The target is a DUF433 domain-containing protein from Actinomycetes, and the binder is an antibody Fv with a heavy chain (HC) and a light chain (LC).

Target: MTAAAIEPEPVPLTRDAAGRLVVIGTRVPLDTLVAAFERGDSPEAIHESYPTVSLGDIYAIFTYCVRHRDDVNAYLAGRAEERGAQRAEIETRFPPDGLRAKLLARPDA

Starting binder: VH: QVQLVQSGAEVKKPGASVKVSCKAFGYTFTDHSMHWVRQAPGQGLEWVGWISRQLGLTRYAQKFQGRVTMTRDTSISTAYMELSRLRSDDTAVYYCARGQPRSPFVLDSWGQGTMVTVSS VL: DIQMTQSPSSVSASVGDRVTIACQASQYIDNKLNWYQQRPGKAPQLLIYAASNLQSGVPSRFSGSGSGTDFTLTINSLQPEDFATYYCQQYDDYYLTFGGGTKLEIK

Predicted structure:
């Protein structure tokens, strides 16, 4: 008779076509879960907001973040830098002279 | 009683680095995020970045990306901000400020500020 | 980034006056806005969080209102200690931005 072994569980993250880390089997980005947790949402509240991501996967992802802070910080900073560069390029091509005020005035229903 | 005590004023030359410390008293250090906010003389407040309470992750405002590093030593309840490649327009008072546990972007306690002067 | 526009940039008032300070966000931020007071030579202090909630220890003459993009700080019956600079601050995920400030001066 052998003692039951505790099996290691893989981190439930994969890269999508754009190179973003997403939860396996979903389109939910790592960035989204981290942002929600850092704002103070509980893992249970996050699961209610993103029901395609299991509660177990949410906890596994946050455990990974704590154990690999340098890698996660580098990843998240790189994603923020890419979004900033894309926004600057778009605003150069399509200057927001008055359009933002017009869009903000429109009802959104 | 909650208190954040920052290191003393610094005078630096352009191109140097500065590291400011912020020691926390009167609360459980890891229950709160820590933010850094600066204020140039006669100017408004400018957020530099933060380190989160639960995950210990960092985020920096875009203009400081690549020049700032925020760390903490939880064993001595101290947060640090290091700014490199200093320029004269980095002259400012640098504040640490803690976030609330469940509302981490609500800055409910502030340090006394650290004047960093960058001049040739 | 979400831009925060404060108005007026300065206001002169007397002890006992009622003052209103406005803050406008460049996009919808729901009620995710805080107000801070900074007295000369001092660190900022939190006054109001989530648009309308008074921080513990803040006098009831301070109130906040608004949602979406337009927010107001109101100070009823100004006291001598209220002459300071006031900042709004939005909070959306990782990036905080402050308004430019409103300096409240004694007339």
């Amino acid at each position: 008779m052998t003692a039951a072994a505790i099996e290691p569980e893989p981190v439930p993250l994969t890269r999508d076509a754009a190179g973003r880390l997403v939860v396996i089997g979903t389109r939910v980005p790592l960035d989204t879960l981290v942002a929600a947790f850092e704002r103070g949402d509980s893992p249970e509240a996050i699961h209610e907001s993103y029901p395609t991501v299991s509660l177990g996967d949410i906890y596994a992802i946050f455990t990974y973040c704590v154990r690999h802070r340098d890698d996660v910080n580098a990843y998240l900073a790189g994603r923020a830098e890419e979004r900033g560069a894309q926004r600057a390029e778009i605003e150069t091509r399509f200057p927001p002279d008055g359009l933002r005020a017009k869009l903000l005035a429109r009802p959104d229903a | 009683q909650v208190q954040l005590v920052q290191s003393g004023a610094e005078v630096k030359k352009p191109g140097a680095s500065v590291k400011v410390s912020c020691k926390a008293f009167g609360y459980t250090f890891t229950d709160h995020s820590m933010h850094w906010v600066r204020q140039a003389p006669g100017q408004g407040l400018e957020w530099v970045g933060w380190i989160s309470r639960q995950l210990g992750l960092t985020r920096y405002a875009q203009k400081f990306q690549g020049r700032v590093t925020m760390t903490r030593d939880t064993s001595i309840s101290t947060a640090y901000m290091e700014l490199s490649r200093l320029r004269s327009d980095d002259t400012a008072v640098y504040y640490c400020a803690r976030g609330q546990p469940r509302s981490p972007f609500v800055l409910d306690s502030w340090g006394q500020g650290t004047m960093v002067t960058v001049s040739s | 980034d979400i831009q925060m526009t404060q108005s007026p940039s300065s206001v002169s008032a007397s002890v006992g006056d009622r003052v209103t300070i406005a803050c406008q966000a460049s996009q919808y931020i729901d009620n995710k806005l805080n107000w801070y007071q900074q007295r000369p030579g001092k660190a900022p202090q939190l006054l109001i969080y989530a648009a309308s909630n008074l921080q513990s220890g803040v006098p009831s003459r301070f109130s906040g209102s608004g949602s979406g993009t337009d927010f107001t700080l109101t100070i009823n019956s100004l006291q001598p200690e209220d002459f300071a600079t006031y900042y709004c601050q939005q909070y959306d995920d990782y990036y905080l931005t402050f308004g430019g400030g409103t300096k409240l001066e004694i007339k």

The site is mostly helical, mixing hydrophobic residues such as Val34, Phe37 and Phe62 with charged ones such as Glu38, Arg69 and Arg87. Below, binder residues carry HC or LC, unmarked residues are the target's, and numbering is sequential along each chain. All structures and binding outcomes are computed predictions, not measurements.

Q: HC Gln54Gly: keep or toss, binding-wise?

A: Keep; predicted binding improves. In CDR-H2, glutamine rests against Phe37, which glycine only grazes. The binder shifts, and HC Arg53 gains a hydrogen bond to the Phe37 backbone. Removing the side chain may give the loop room to settle.

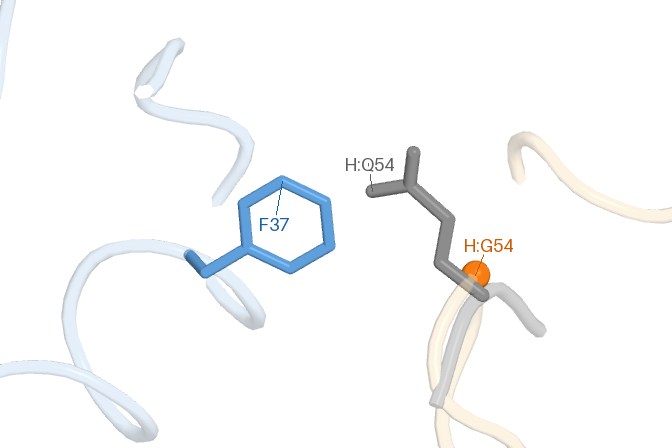
HC Gln54Gly beside Phe37, with the old side chain gray, the new orange and the target blue. The close-ups each come from a single predicted structure, whose polar contacts are dashed; a bond that most other predictions lack is treated as absent in the text.

Q: Consider HC Pro101Gly. Does it raise, lower or preserve binding?

A: It roughly preserves predicted binding, so proline stays. Either residue at this CDR-H3 position just brushes Glu38, Arg39 and Gly40. HC Arg53 picks up contact with Glu38, to no evident benefit.

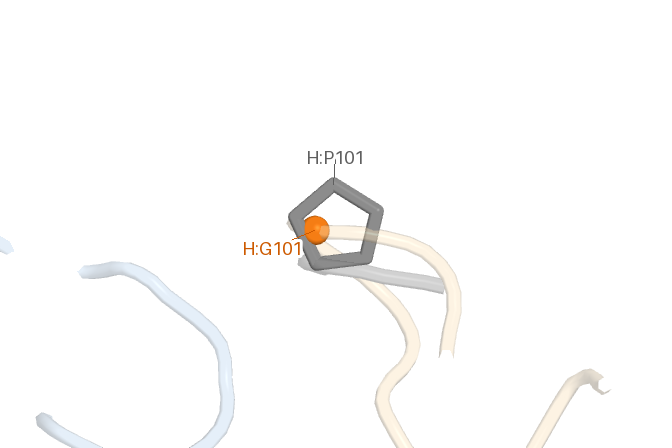
A close-up of HC Pro101Gly.

Q: Does HC Pro104Ala disrupt association with the target?

A: Yes, predicted association weakens. This CDR-H3 proline lies against Arg39, whereas alanine only skims Glu38 in a shifted pose. The ring probably supplies both contact surface and loop stiffness.

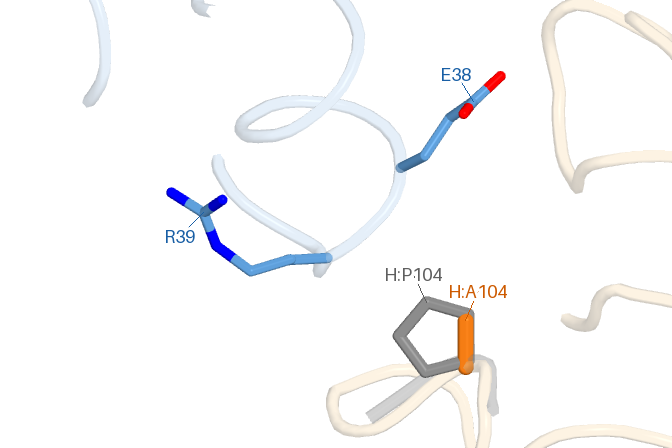
HC Pro104Ala with Glu38 and Arg39.

Q: Were the binder to carry HC Thr58Ile and HC Arg102Lys, how would it fare?

A: Far worse than the best design so far, by prediction, with no reliable placement. HC Thr58 hydrogen-bonds to Asn73 through backbone and side chain, while HC Arg102 bonds to the Gly40 backbone and forms a salt bridge with Asp41. Isoleucine lacks the hydroxyl and lysine has fewer hydrogen-bond donors, so either could be responsible.

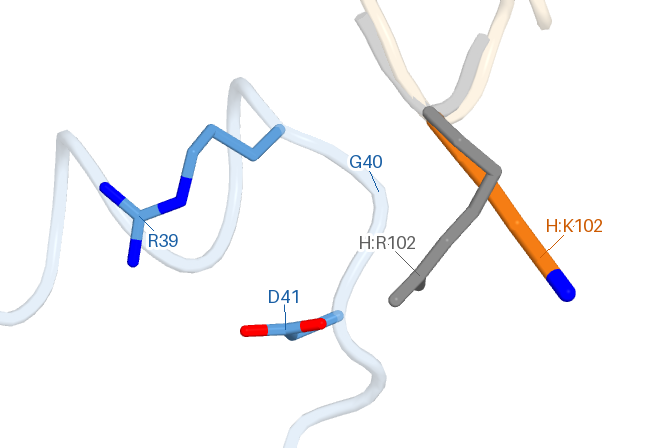
HC Arg102Lys, overlaid on the earlier pose, with Arg39, Gly40 and Asp41.

Q: HC Arg53Leu: keep or toss?

A: Toss; predicted binding worsens sharply, and the pose becomes uncertain. Leucine's side chain cannot reproduce arginine's hydrogen bond to the Phe37 backbone, suggesting that this spot suits a long, polar residue.

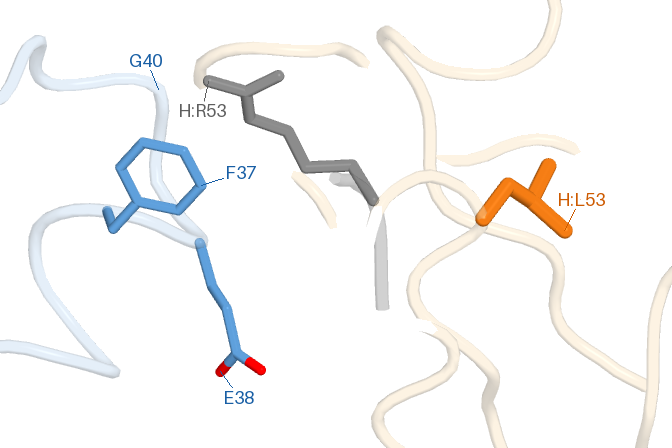
HC Arg53Leu, overlaid on the earlier pose, with Phe37, Glu38 and Gly40.

Q: Consider HC Arg53Gly with HC Pro101Gln. Does the pair raise, lower or preserve binding?

A: It greatly lowers predicted binding, leaving no trustworthy pose. Losing the arginine that reaches Phe37 is the likelier cause, since HC Pro101 makes little contact and tolerates glycine. Glutamine there is never tested alone, though.

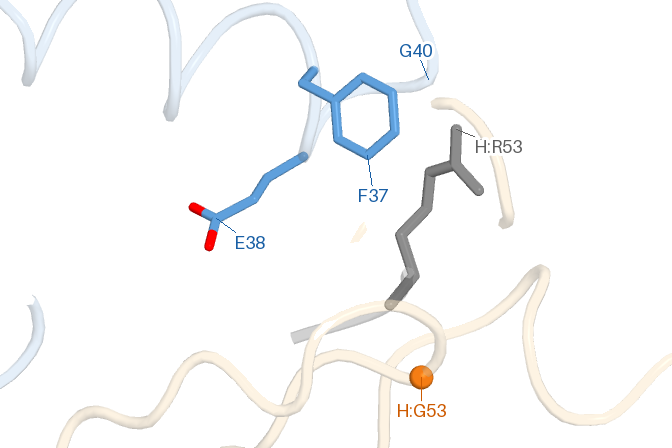
HC Arg53Gly, overlaid on the earlier pose, with Phe37, Glu38 and Gly40.

Q: Do HC Leu57Phe and LC Tyr94Arg disrupt association?

A: Yes, severely in the prediction, and the placement is doubtful. HC Leu57 nestles against Arg69, Val72 and Asn73. LC Tyr94, in CDR-L3, contacts Ala80 and hydrogen-bonds to Arg83. Phenylalanine may crowd the first patch, or the new arginine may repel Arg83.

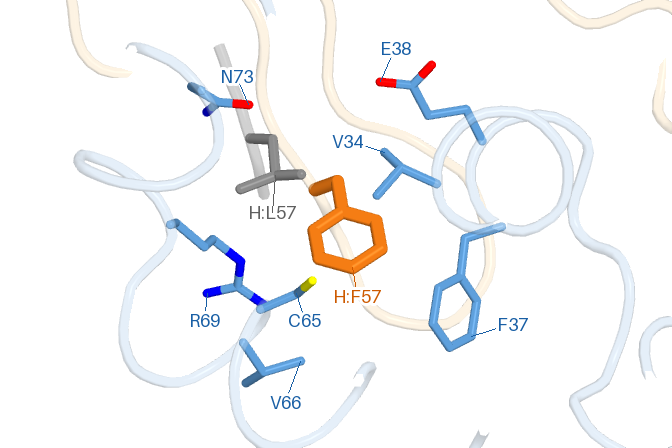
HC Leu57Phe with target residues including Phe37, Arg69 and Asn73.

Q: How would a mutant carrying HC Arg59Gln and LC Asp92Glu fare?

A: It is predicted to do far worse than the best design so far, with no convincing pose. HC Arg59 only grazes Leu76, Ala77 and Ala80, and LC Asp92 has no steady partner, so the contacts do not explain the loss.

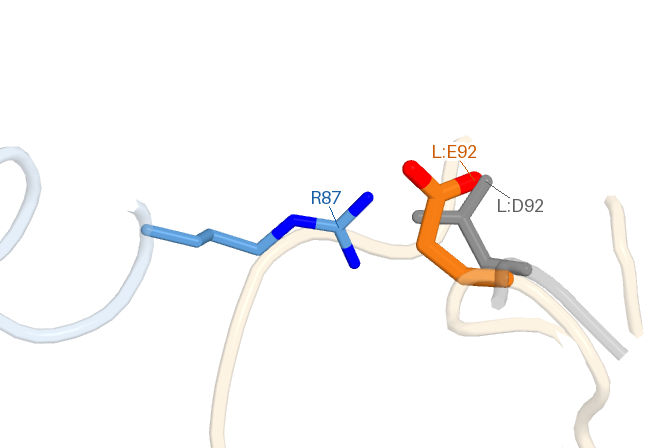
LC Asp92Glu, overlaid on the earlier pose, with Arg87.

Q: HC Leu55Gln: keep or toss?

A: Toss; modelled binding falls steeply, and no dependable pose emerges. This CDR-H2 leucine sits against Phe37 and Phe62 while its backbone hydrogen-bonds to Arg69. A polar amide is presumably costly to bury beside two aromatic rings.

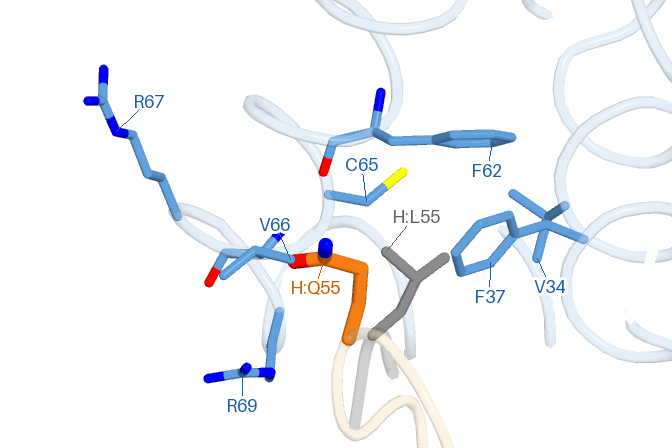
HC Leu55Gln, overlaid on the earlier pose, with neighbors including Phe37, Phe62 and Arg69.

Q: Consider HC Gly54Ile. Does it raise, lower or preserve binding?

A: It lowers predicted binding by a wide margin and leaves the placement unclear. Glycine makes only glancing contact with Phe37. A branched side chain may crowd that spot or restrict the loop's backbone.

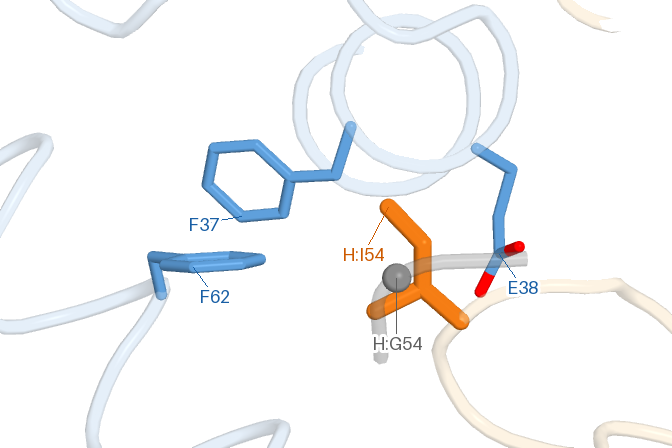
HC Gly54Ile with Phe37, Glu38 and Phe62.

Q: Do HC Gly54Gln and LC Asp93Tyr disrupt association?

A: No, predicted association is promoted, and both carry forward. The restored glutamine contacts Phe37 and Glu38, bonding to the latter through its own backbone. In CDR-L3, aspartate hardly reaches Arg87, whereas tyrosine leans on Ala35 and hydrogen-bonds to its backbone.

As the pose shifts, HC Arg59 meets Ala77, and HC Arg102 bonds to the Arg39 backbone despite their like charges. HC Arg53 loses its bond to Phe37, and HC Pro104 its packing against Arg39. This mutant differs from the start only by LC Tyr93, so the tyrosine appears to drive the gain.

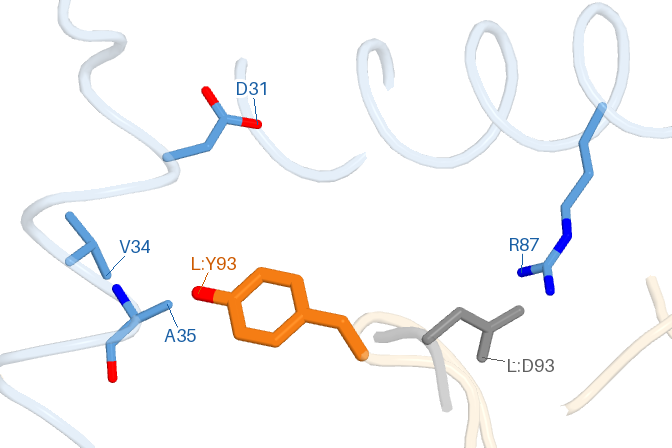
LC Asp93Tyr with Asp31, Val34, Ala35 and Arg87.

Q: Were the binder to carry HC Gln54Asn and HC Arg59Ile, how would it fare?

A: Better than the best design so far, by prediction, and both are kept. Asparagine, one carbon shorter, retains the backbone bond to Glu38 and adds a hydrogen bond to the Phe37 backbone. Isoleucine only brushes Leu76, giving up arginine's hydrogen bond there and its packing against Leu76 and Ala77. Elsewhere, LC Tyr28 gains contact with Ala105. This mutant alone cannot divide the credit.

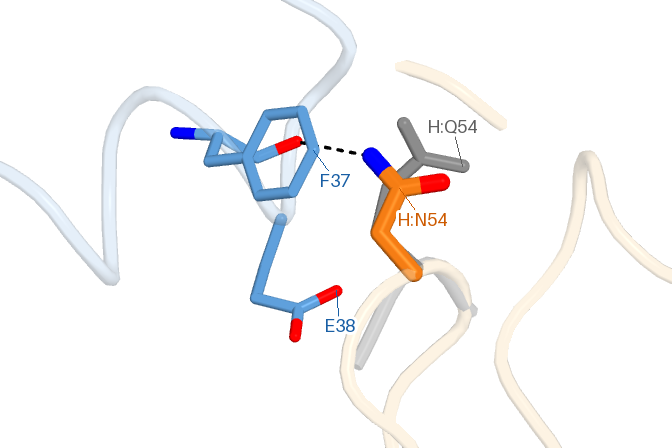
HC Gln54Asn with Phe37 and Glu38.

Q: HC Asn54Gln: keep or toss?

A: Toss; predicted binding worsens. Glutamine still contacts Phe37 and Glu38, but the bond to the Phe37 backbone disappears. The pose shifts, costing HC Arg53 its packing with Glu38 and LC Tyr28 its contact with Ala105. This reversal isolates asparagine's benefit, probably a matter of holding the amide at a suitable distance.

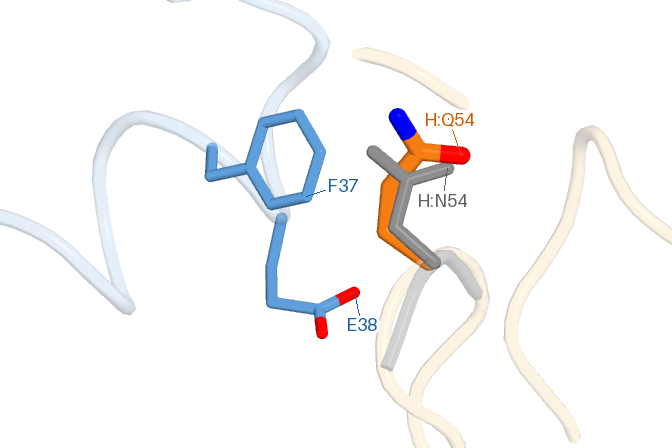
HC Asn54Gln with Phe37 and Glu38.

Q: Consider HC Asn54Tyr with LC Tyr28Gln. Does binding rise, fall or hold?

A: Predicted binding falls heavily, without a credible pose. A bulky ring replaces the compact amide beside Phe37. Meanwhile, CDR-L1 loses a tyrosine that covers Ala101 and Ala105 and bonds through its backbone to Glu91. Either substitution could do the damage.

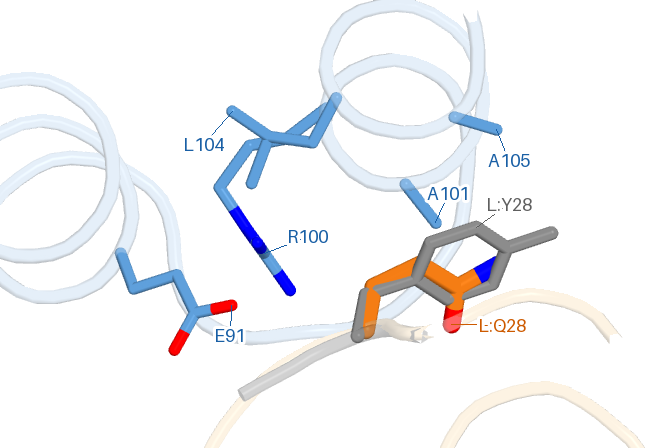
LC Tyr28Gln, overlaid on the earlier pose, with neighbors including Glu91, Ala101 and Ala105.

Q: Does HC Pro101Gly disrupt association in this newer background?

A: No, predicted association is about the same, and proline again stays. Both residues skim Glu38 and Arg39, and glycine loses only a faint contact with Gly40. The ring seems to contribute little here.

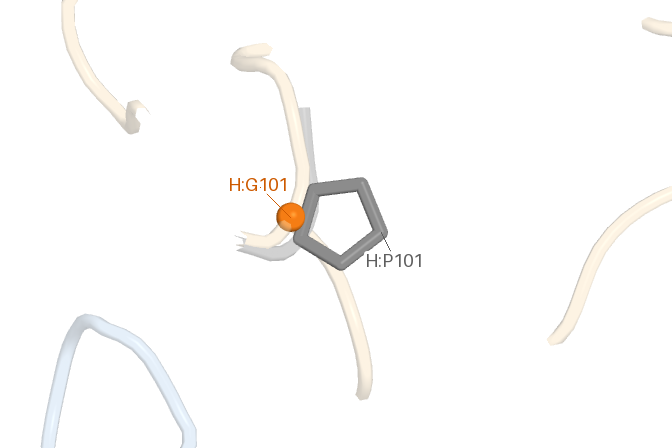
A close-up of HC Pro101Gly.

Q: Were the binder to carry HC Leu55Trp, how would it fare?

A: It is expected to bind far worse than the best design so far. Leucine now fits against Val34, Phe37, Glu38, Phe62 and Cys65. With tryptophan, the binder adopts a different pose, reaching Val72, Asn73 and Leu76 but losing Phe62 and the backbone bond to Arg69. The ring touches more residues, yet is probably too large for leucine's niche.

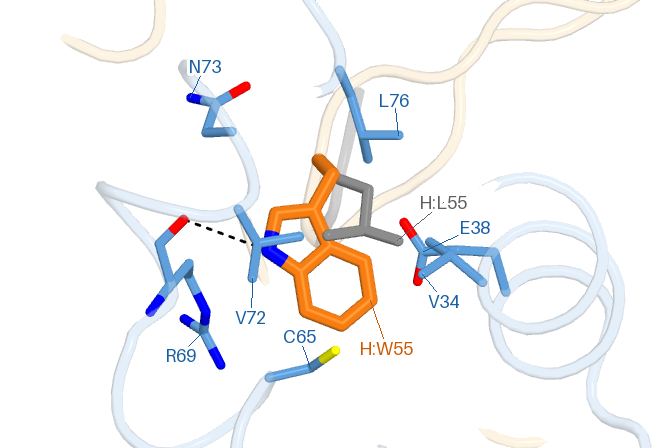
HC Leu55Trp near Val34, Arg69 and Leu76, with the old binder overlaid on the new pose.

Q: HC Leu55Phe: keep or toss?

A: Toss; predicted binding is much worse. The pose changes here too, with phenylalanine gaining Val66 and Val72 while losing Phe62 and the backbone bond to Arg69. Together with glutamine and tryptophan, this suggests that the position needs both leucine's hydrophobicity and its shape.

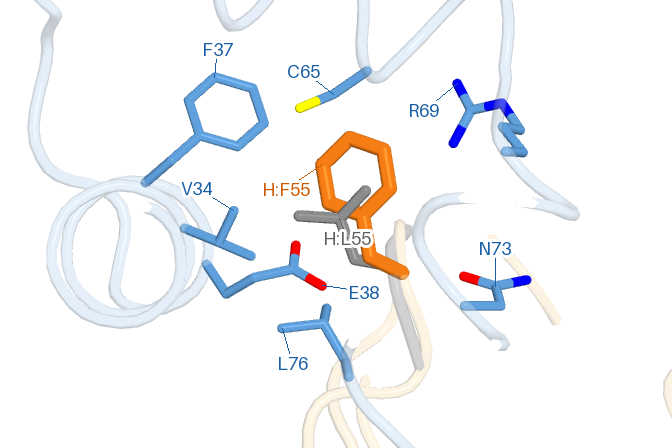
HC Leu55Phe near Val34, Phe37 and Cys65, with the old binder overlaid on the new pose.

The best design overall carries HC Gln54Asn, HC Arg59Ile and LC Asp93Tyr, and is predicted to bind far better than the start.

Its sequence: VH: QVQLVQSGAEVKKPGASVKVSCKAFGYTFTDHSMHWVRQAPGQGLEWVGWISRNLGLTIYAQKFQGRVTMTRDTSISTAYMELSRLRSDDTAVYYCARGQPRSPFVLDSWGQGTMVTVSS VL: DIQMTQSPSSVSASVGDRVTIACQASQYIDNKLNWYQQRPGKAPQLLIYAASNLQSGVPSRFSGSGSGTDFTLTINSLQPEDFATYYCQQYDYYYLTFGGGTKLEIK

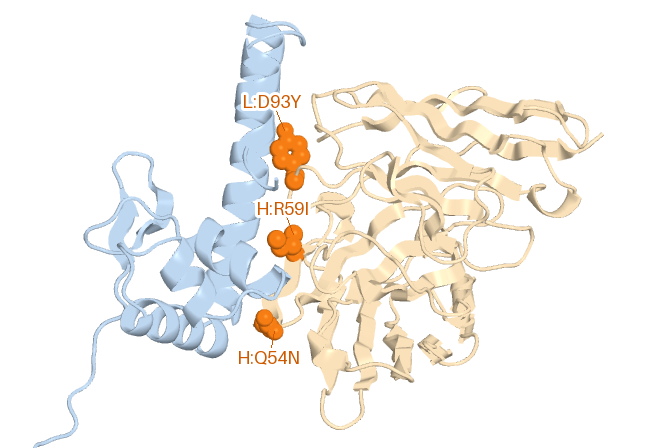
The final complex, with the target pale blue, the binder pale orange and side chains that differ from the start as orange spheres.

Against this target, the predictions favor a closely fitted CDR-H2: long, polar HC Arg53 against Glu38, compact HC Asn54 bonding to the Phe37 backbone, and aliphatic HC Leu55 in the hydrophobic patch around Phe62. HC Leu57 against Val72, HC Thr58 bonding to Asn73 and HC Arg102 pairing with Asp41 also look worth retaining, though each is changed only in a double mutant.

On the light chain, the models favor aromatic LC Tyr93. In the final complex it lies along Arg83, Gly84 and Arg87 rather than Ala35, so its exact partners are less certain than its benefit. LC Asp92 pairs with Arg87, while LC Tyr28 and LC Tyr94 cover target alanines.

The predictions argue against replacing HC Arg53 with a nonpolar residue, putting branched bulk in place of HC Asn54, trimming HC Pro104 to alanine, or swapping HC Leu55 for a polar or aromatic side chain.